Side chains at the interface of a minibinder and a DUF6933 protein

The target is a DUF6933 domain-containing protein from unclassified Acidobacteriota, possibly a single domain of it.

Target sequence: MARIMCTQKLWKRLGHVGRAPSPIAGPQISGISLGPWAAKVFRYNRRDLVIALDERTYLTVVFPLAPRTEFRSSFANAVANALADLGVANPLARSESAAIEFEPLARLTNRSMAGSLNDLEFHCGIELEYHDDLRRVQRNLNDIPHVNREPCVPVDAVSQLFEHVFEGPSARAH

The starting design is a 69-residue minibinder: GPSKKDLFLEIAGSSSPLKRIRVAQFMLDHPDEIDEPLNDANILKLKHVIEKSKEEVVARLASGQPVDQ

Predicted starting complex, target first:
């Protein structure tokens, strides 16, 4: 079961209201490939932004924290956009993003992922100096290589992961 | 000396693959001249920048585009 692992600062900023799961029952979600996620909040130019990282691929998304009642929908939308930008088929991208709406939240204890989030925040700040569009910023972050990962670049890792999941008779012909 | 952040900003803001190579290679060759140390993630990013920028140089030369702009 995929989980959203929050740093202490993000956990506190969400409060009870932001941590609540979606009140709307989602479709049954099966065969999801992404998760669990690690997430942190940081401040840029007087706004609070969330950066989140998929444990399996290091796929990275960036979205505004405010309003915190929309945390899950903002997160899900960022994931859908990231997968669309990578050419993942729309039904798969919608299934992966829909899972975010219902995943339980927990505290982040993985120091390696916390360190990777800090490295990504640094580069996110660099990208934000040149681009206002968070969708473009997260696209650029997904080209950054990560230590001890294979593939080391999230774009490549996601492509590899969804190629295997999307394997059918016509895919095997290649 | 120059700040690590400013050097990464120069890389991110440059449309010239040659300039990106030059700045990234300087950071790898002279880490003691930077205001704070490079961690392993920084080093990997810089090597990746060089690799990708060299690929861009080859692509631009093949299409007759300038490599210093």
């Amino acid at each position: 079961m995929a989980r959203i692992m929050c740093t202490q600062k993000l956990w506190k900023r969400l409060g009870h209201v932001g941590r609540a799961p979606s009140p709307i029952a989602g479709p049954q979600i099966s065969g999801i490939s992404l998760g669990p996620w690690a997430a942190k909040v940081f401040r840029y130019n007087r706004r609070d932004l969330v950066i989140a990282l998929d444990e399996r691929t290091y796929l990275t998304v960036v979205f505004p924290l405010a309003p915190r009642t929309e945390f899950r929908s903002s997160f899900a939308n960022a994931v859908a956009n990231a997968l669309a930008d990578l050419g993942v088929a729309n039904p798969l991208a919608r299934s992966e993003s829909a899972a975010i709406e219902f995943e339980p939240l927990a505290r982040l204890t993985n120091r390696s992922m916390a360190g990777s989030l800090n490295d990504l925040e640094f580069h996110c700040g660099i990208e934000l100096e040149y681009h206002d569009d968070l969708r473009r910023v997260q696209r650029n972050l997904n080209d950054i290589p990560h230590v001890n990962r294979e593939p080391c670049v999230p774009v490549d890792a996601v492509s590899q992961l969804f190629e295997h999941v999307f394997e059918g008779p016509s895919a095997r012909a290649h | 000396g120059p700040s690590k952040k400013d050097l990464f900003l120069e890389i991110a803001g440059s449309s010239s693959p040659l300039k990106r190579i030059r700045v990234a290679q300087f950071m790898l060759d002279h880490p003691d001249e930077i205001d704070e140390p490079l961690n392993d993630a920084n080093i990997l990013k810089l090597k990746h920048v060089i690799e990708k920028s060299k690929e861009e140089v080859v692509a631009r030369l093949a299409s007759g585009q300038p490599v210093d702009q």

Every structure and binding outcome here comes from prediction, with nothing measured in the laboratory.

The binder's first helix lies against a target helix: K4, K5, F8, L9 and A12 cover the target's F122, H123, I126, E129 and Y130. In a binder loop, N39 hydrogen-bonds to target D119. From the binder's third helix, A41 meets D119, K45 meets H123 and I144, and L44 rests on the target loop from P145 to V147. Binder H48 touches P145 and hydrogen-bonds to the backbone of D143.

All changes are in the binder. Each mutant is built on and compared with the incumbent, the best design so far, initially the starting one.

What happens with L9→F + K45→W, an aromatic ring on both the first and third helices?

Result: The pair is predicted to destabilize the complex greatly. L9 had lain against the target's I126, E129 and Y130, and K45 against H123 and I144. The mutant cannot be placed reliably, so its contacts are unknown, and either ring could be responsible.

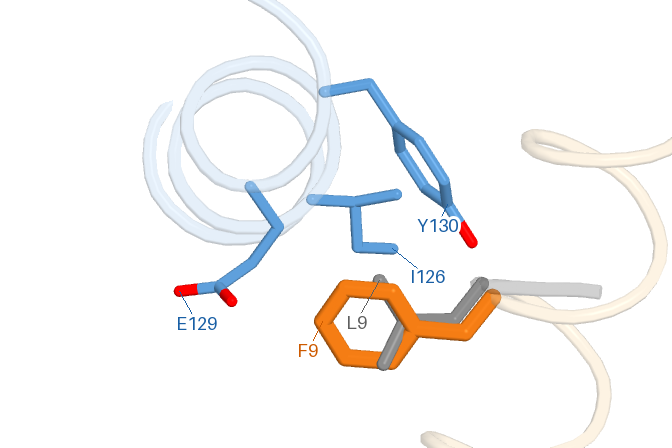
L9→F beside target I126, E129 and Y130, with the old side chain gray, the new one orange and target residues blue, as in all close-ups. Throughout, dashed lines are the polar contacts of just the one model drawn; only those that persist from model to model count as bonds in the text.

How does G13→F + A41→Y fare, enlarging two small residues?

Result: Predicted affinity decreases sharply. G13 only grazed target Y130, while A41 sat against D119. With no trustworthy model of the new complex, the effects of the two changes cannot be separated.

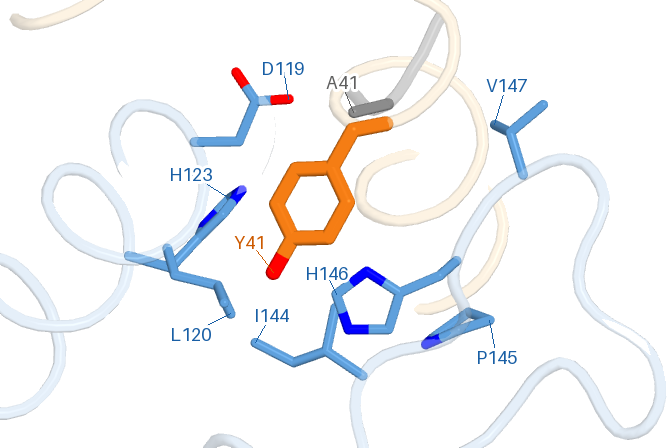
A41→Y with target D119, H123 and I144 to V147.

What does L9→F do alone?

Result: This mutant is expected to be a much weaker binder, and its position on the target is uncertain. The change suffices for a large loss without K45→W. Both side chains are hydrophobic, so the surface formed by target I126, E129 and Y130 probably discriminates by shape.

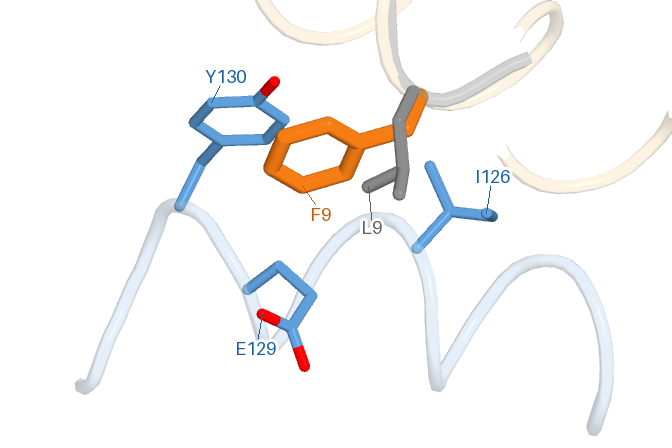
L9→F overlaid on the incumbent's pose, near target I126, E129 and Y130.

And G13→I, in the first helix?

Result: Predicted affinity falls steeply, and no dependable binding arrangement emerges. Glycine was at the very edge of target Y130. Isoleucine may need room that is unavailable, or disturb the binder's own shape; either would also fit the earlier mutant containing G13→F.

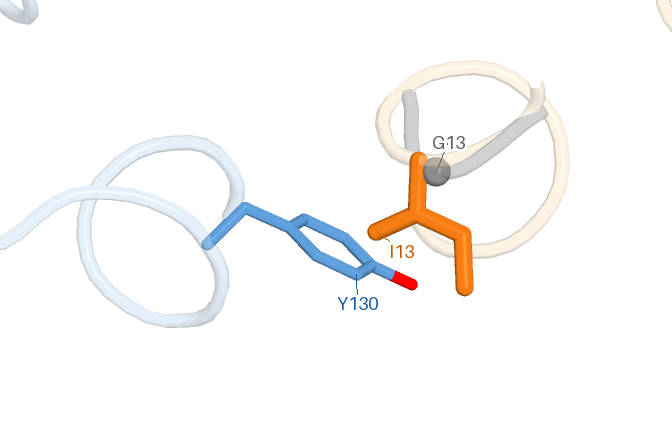
G13→I overlaid on the incumbent's pose, near target Y130.

What about reversing a charge with K45→E?

Result: The change is predicted to destabilize the complex severely. Lysine lay along target H123 and I144, whereas the mutant has no reliable placement. Glutamate offers less hydrocarbon for packing, and its negative charge may be unwelcome on a target face that includes D119 and D143.

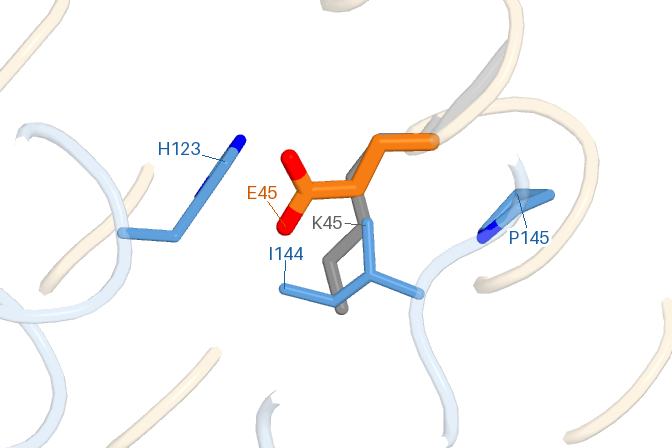
K45→E overlaid on the incumbent's pose, near target H123, I144 and P145.

How does the third helix respond to A41→K + L44→Y?

Result: A far weaker binder is expected. Lysine might in principle pair with A41's neighbour, target D119, while tyrosine replaces the leucine resting on P145, H146 and V147. The model is too uncertain to show what either does.

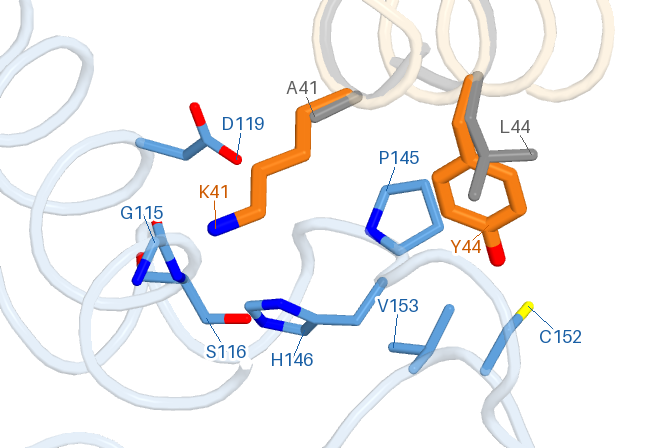
A41→K + L44→Y overlaid on the incumbent's pose, with target residues including D119, P145, H146 and V153.

What follows from K45→H?

Result: Predicted affinity increases, and this mutant becomes the incumbent. Histidine keeps lysine's packing against target H123 and I144 and adds a hydrogen bond to H123. Its compact ring can both pack and make polar contacts, which plausibly suits this partly polar patch.

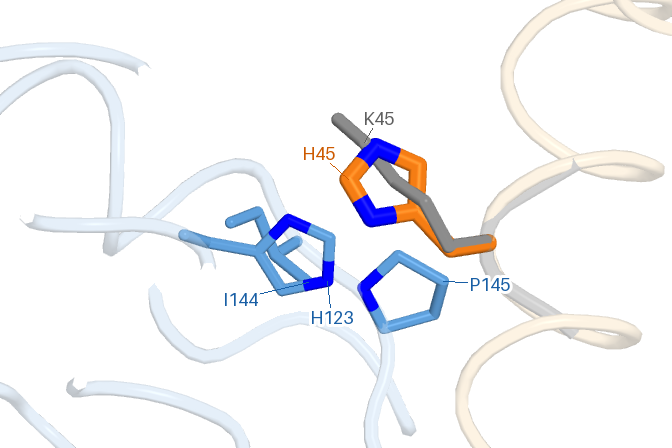
K45→H with target H123, I144 and P145.

With H45 in place, what does L9→I do?

Result: It is predicted to destabilize the complex substantially. Like leucine, isoleucine touches target I126, E129 and Y130, and the backbone hydrogen bond to Y130 survives, so the contacts do not explain the loss. Isoleucine branches closer to the backbone, which may suit the helix or the local fit less well.

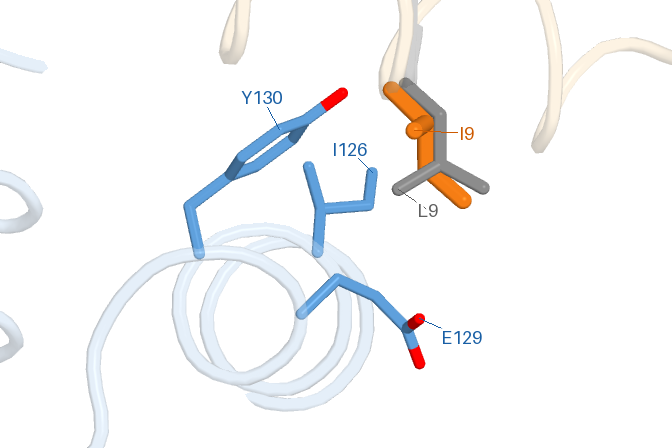
L9→I with target I126, E129 and Y130.

How does L9→F behave alongside H45?

Result: Again, predicted affinity decreases greatly. Here the model shows phenylalanine keeping target E129 and Y130, including the backbone hydrogen bond, but losing I126. The flat ring apparently cannot follow this surface as leucine does.

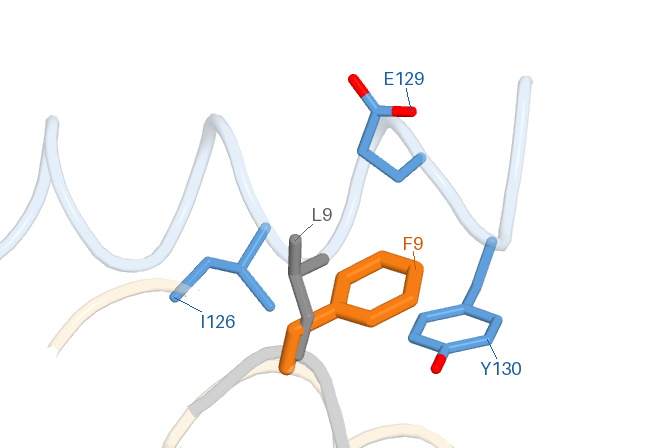
L9→F with target I126, E129 and Y130.

What comes of L9→W + N39→M?

Result: The mutant is expected to be a much weaker binder and has no convincing placement. Methionine lacks the amide with which N39 hydrogen-bonded to target D119, and tryptophan is far bulkier than leucine. Position 9 has already proved sensitive, so the cost of N39→M itself remains unknown.

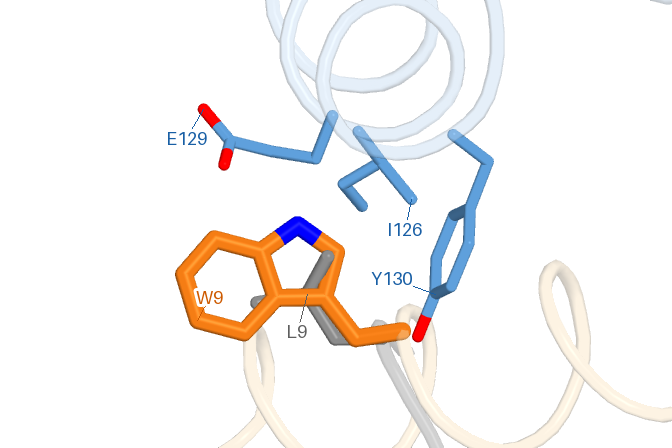
L9→W with target I126, E129 and Y130.

What about K4→Y, near the start of the first helix?

Result: Predicted affinity decreases. In the incumbent, K4 only brushes target F122. Tyrosine instead meets P145 as the binder shifts, and the hydrogen bond from binder N39 to target D119 disappears. The new contact seems not to repay the disturbance elsewhere.

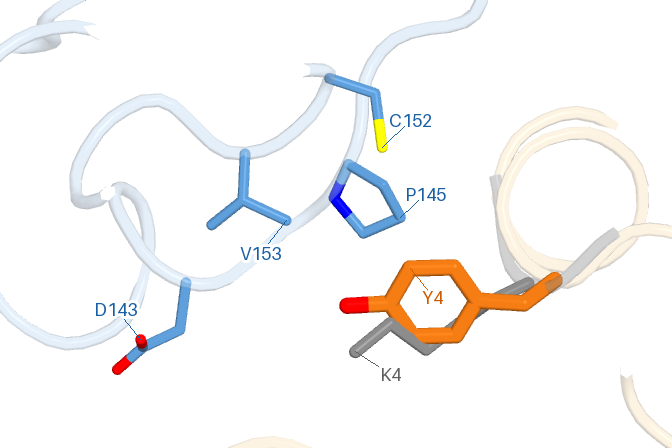
K4→Y with target D143, P145, C152 and V153, the old binder overlaid on the new pose.

What happens when F8→S puts a small polar group in the first helix?

Result: A large destabilization of the complex is predicted. Phenylalanine spanned target F122, H123 and I126; serine keeps F122 and I126 but misses H123. Binder K5 also loses F122, and H45 loses its hydrogen bond to H123. The ring probably supports its neighbours as well as burying hydrophobic surface.

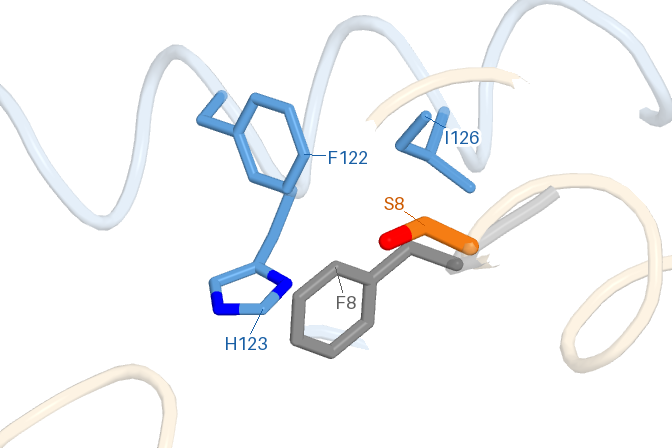
F8→S with target F122, H123 and I126.

And F8→H, a polar ring at that position?

Result: This mutant is expected to be a weaker binder, though the loss is smaller than with serine. Histidine likewise touches target F122 and I126 but not H123, and binder H45's hydrogen bond again goes. The trend suggests that this site values both size and hydrophobicity.

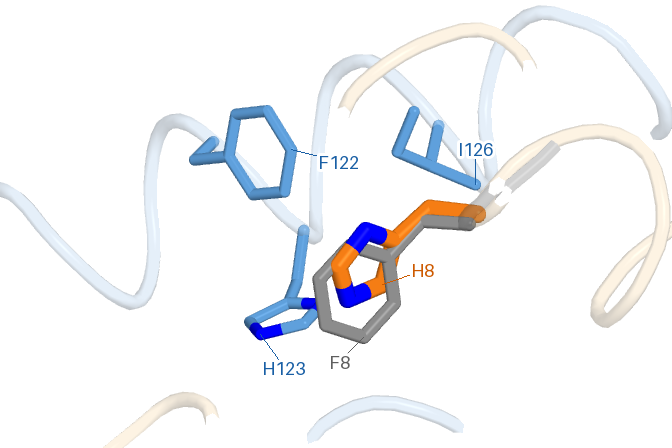
F8→H with target F122, H123 and I126.

What does L9→F + L44→R do, replacing two leucines?

Result: Predicted affinity drops heavily, leaving the binder's position unresolved. Arginine puts a charge where L44 covered target P145 to V147, but L9→F is very costly alone, so little can be concluded about L44→R.

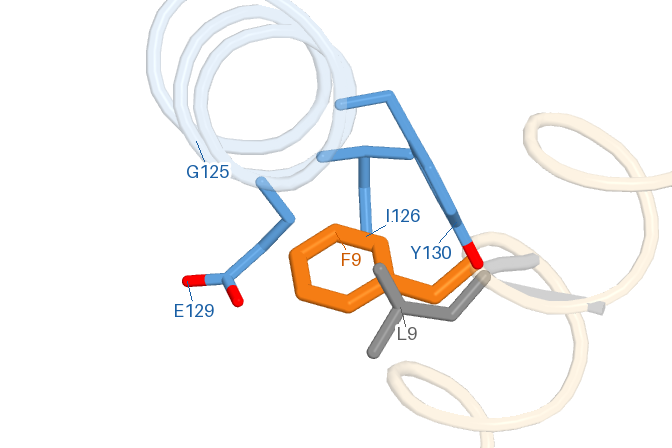
L9→F overlaid on the incumbent's pose, near target G125, I126, E129 and Y130.

How does K4→L + K19→E fare, in the first and second helices?

Result: Together they are predicted to stabilize the complex, and both join H45 in the new incumbent. Leucine settles against target F122, which lysine hardly reached, a natural hydrophobic pairing that tyrosine did not make. Neither lysine nor glutamate at 19 makes lasting contact with the target. L4 is thus the more visible explanation, but E19 could contribute through charge or the binder's fold, and neither change is tested alone.

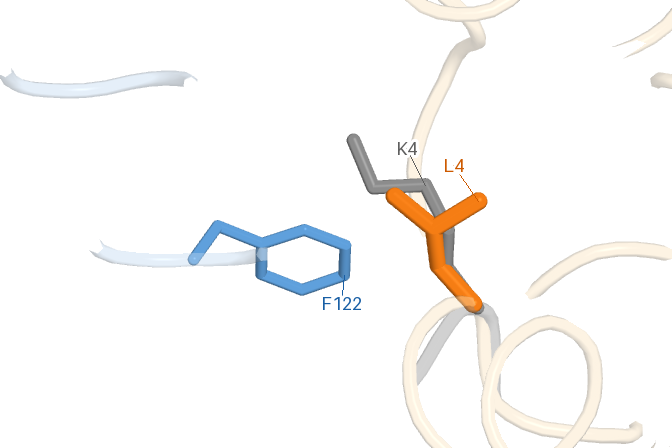
K4→L with target F122.

What is the effect of A41→F, in the third helix?

Result: A stronger binder is expected, and F41 is kept. In the incumbent, alanine only skims target D119 and V147. Phenylalanine reaches D119, H123, I144 and H146, bridging the target's helix and loop. Binder H45 loses its hydrogen bond to H123, but the broader packing apparently outweighs that. This also suggests that bulk at 41 need not have caused the earlier loss with G13→F + A41→Y.

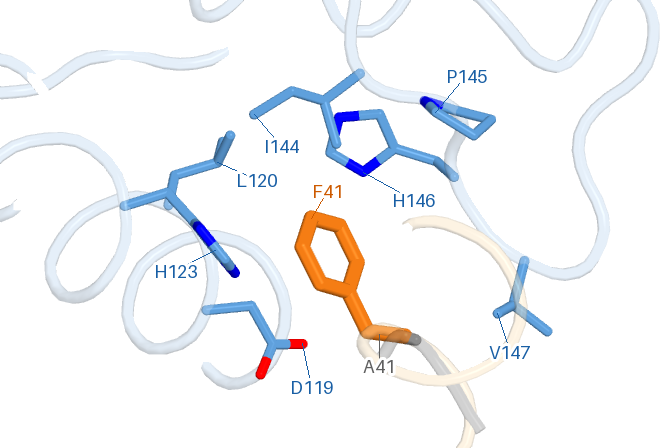
A41→F with target D119, H123 and I144 to V147.

The best design overall carries K4→L + K19→E + A41→F + K45→H. Its interface is modelled with confidence, and it is expected to be a much stronger binder than the starting design.

Final sequence: GPSLKDLFLEIAGSSSPLERIRVAQFMLDHPDEIDEPLNDFNILHLKHVIEKSKEEVVARLASGQPVDQ

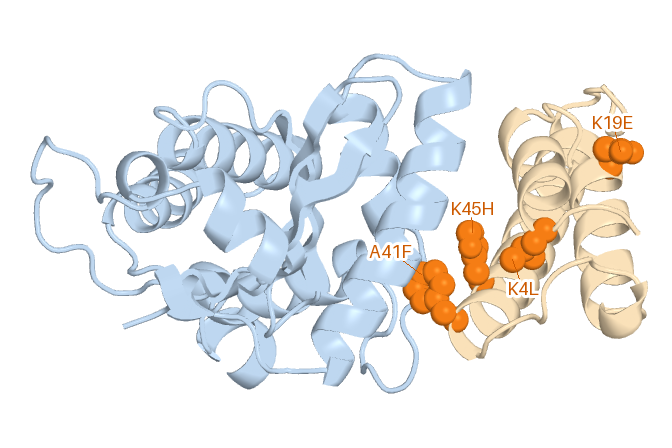
The whole final complex, with the target pale blue, the binder pale orange and side chains that differ from the start as orange spheres.

What, then, does this target want? Along its helix, the predictions favor closely fitted hydrophobic side chains: binder F8 across F122, H123 and I126, and L9 against I126, E129 and Y130, flanked by K5 and A12. Leucine at 4 suits F122, although its predicted benefit is seen only together with E19.

Between the target's helix and loop, the predictions favor phenylalanine at binder position 41 and histidine at 45, which still packs against H123 and I144 without its hydrogen bond. Binder L44 covers the loop, while N39 and H48 hydrogen-bond to target D119 and the D143 backbone. These three persist throughout the incumbents, but none is changed in isolation.

The predictions argue against isoleucine or aromatic rings at binder position 9, smaller polar residues at 8, bulk at 13, glutamate at 45 and tyrosine at 4. They favor added hydrophobic surface where it fills an available space and leaves the existing packing in place.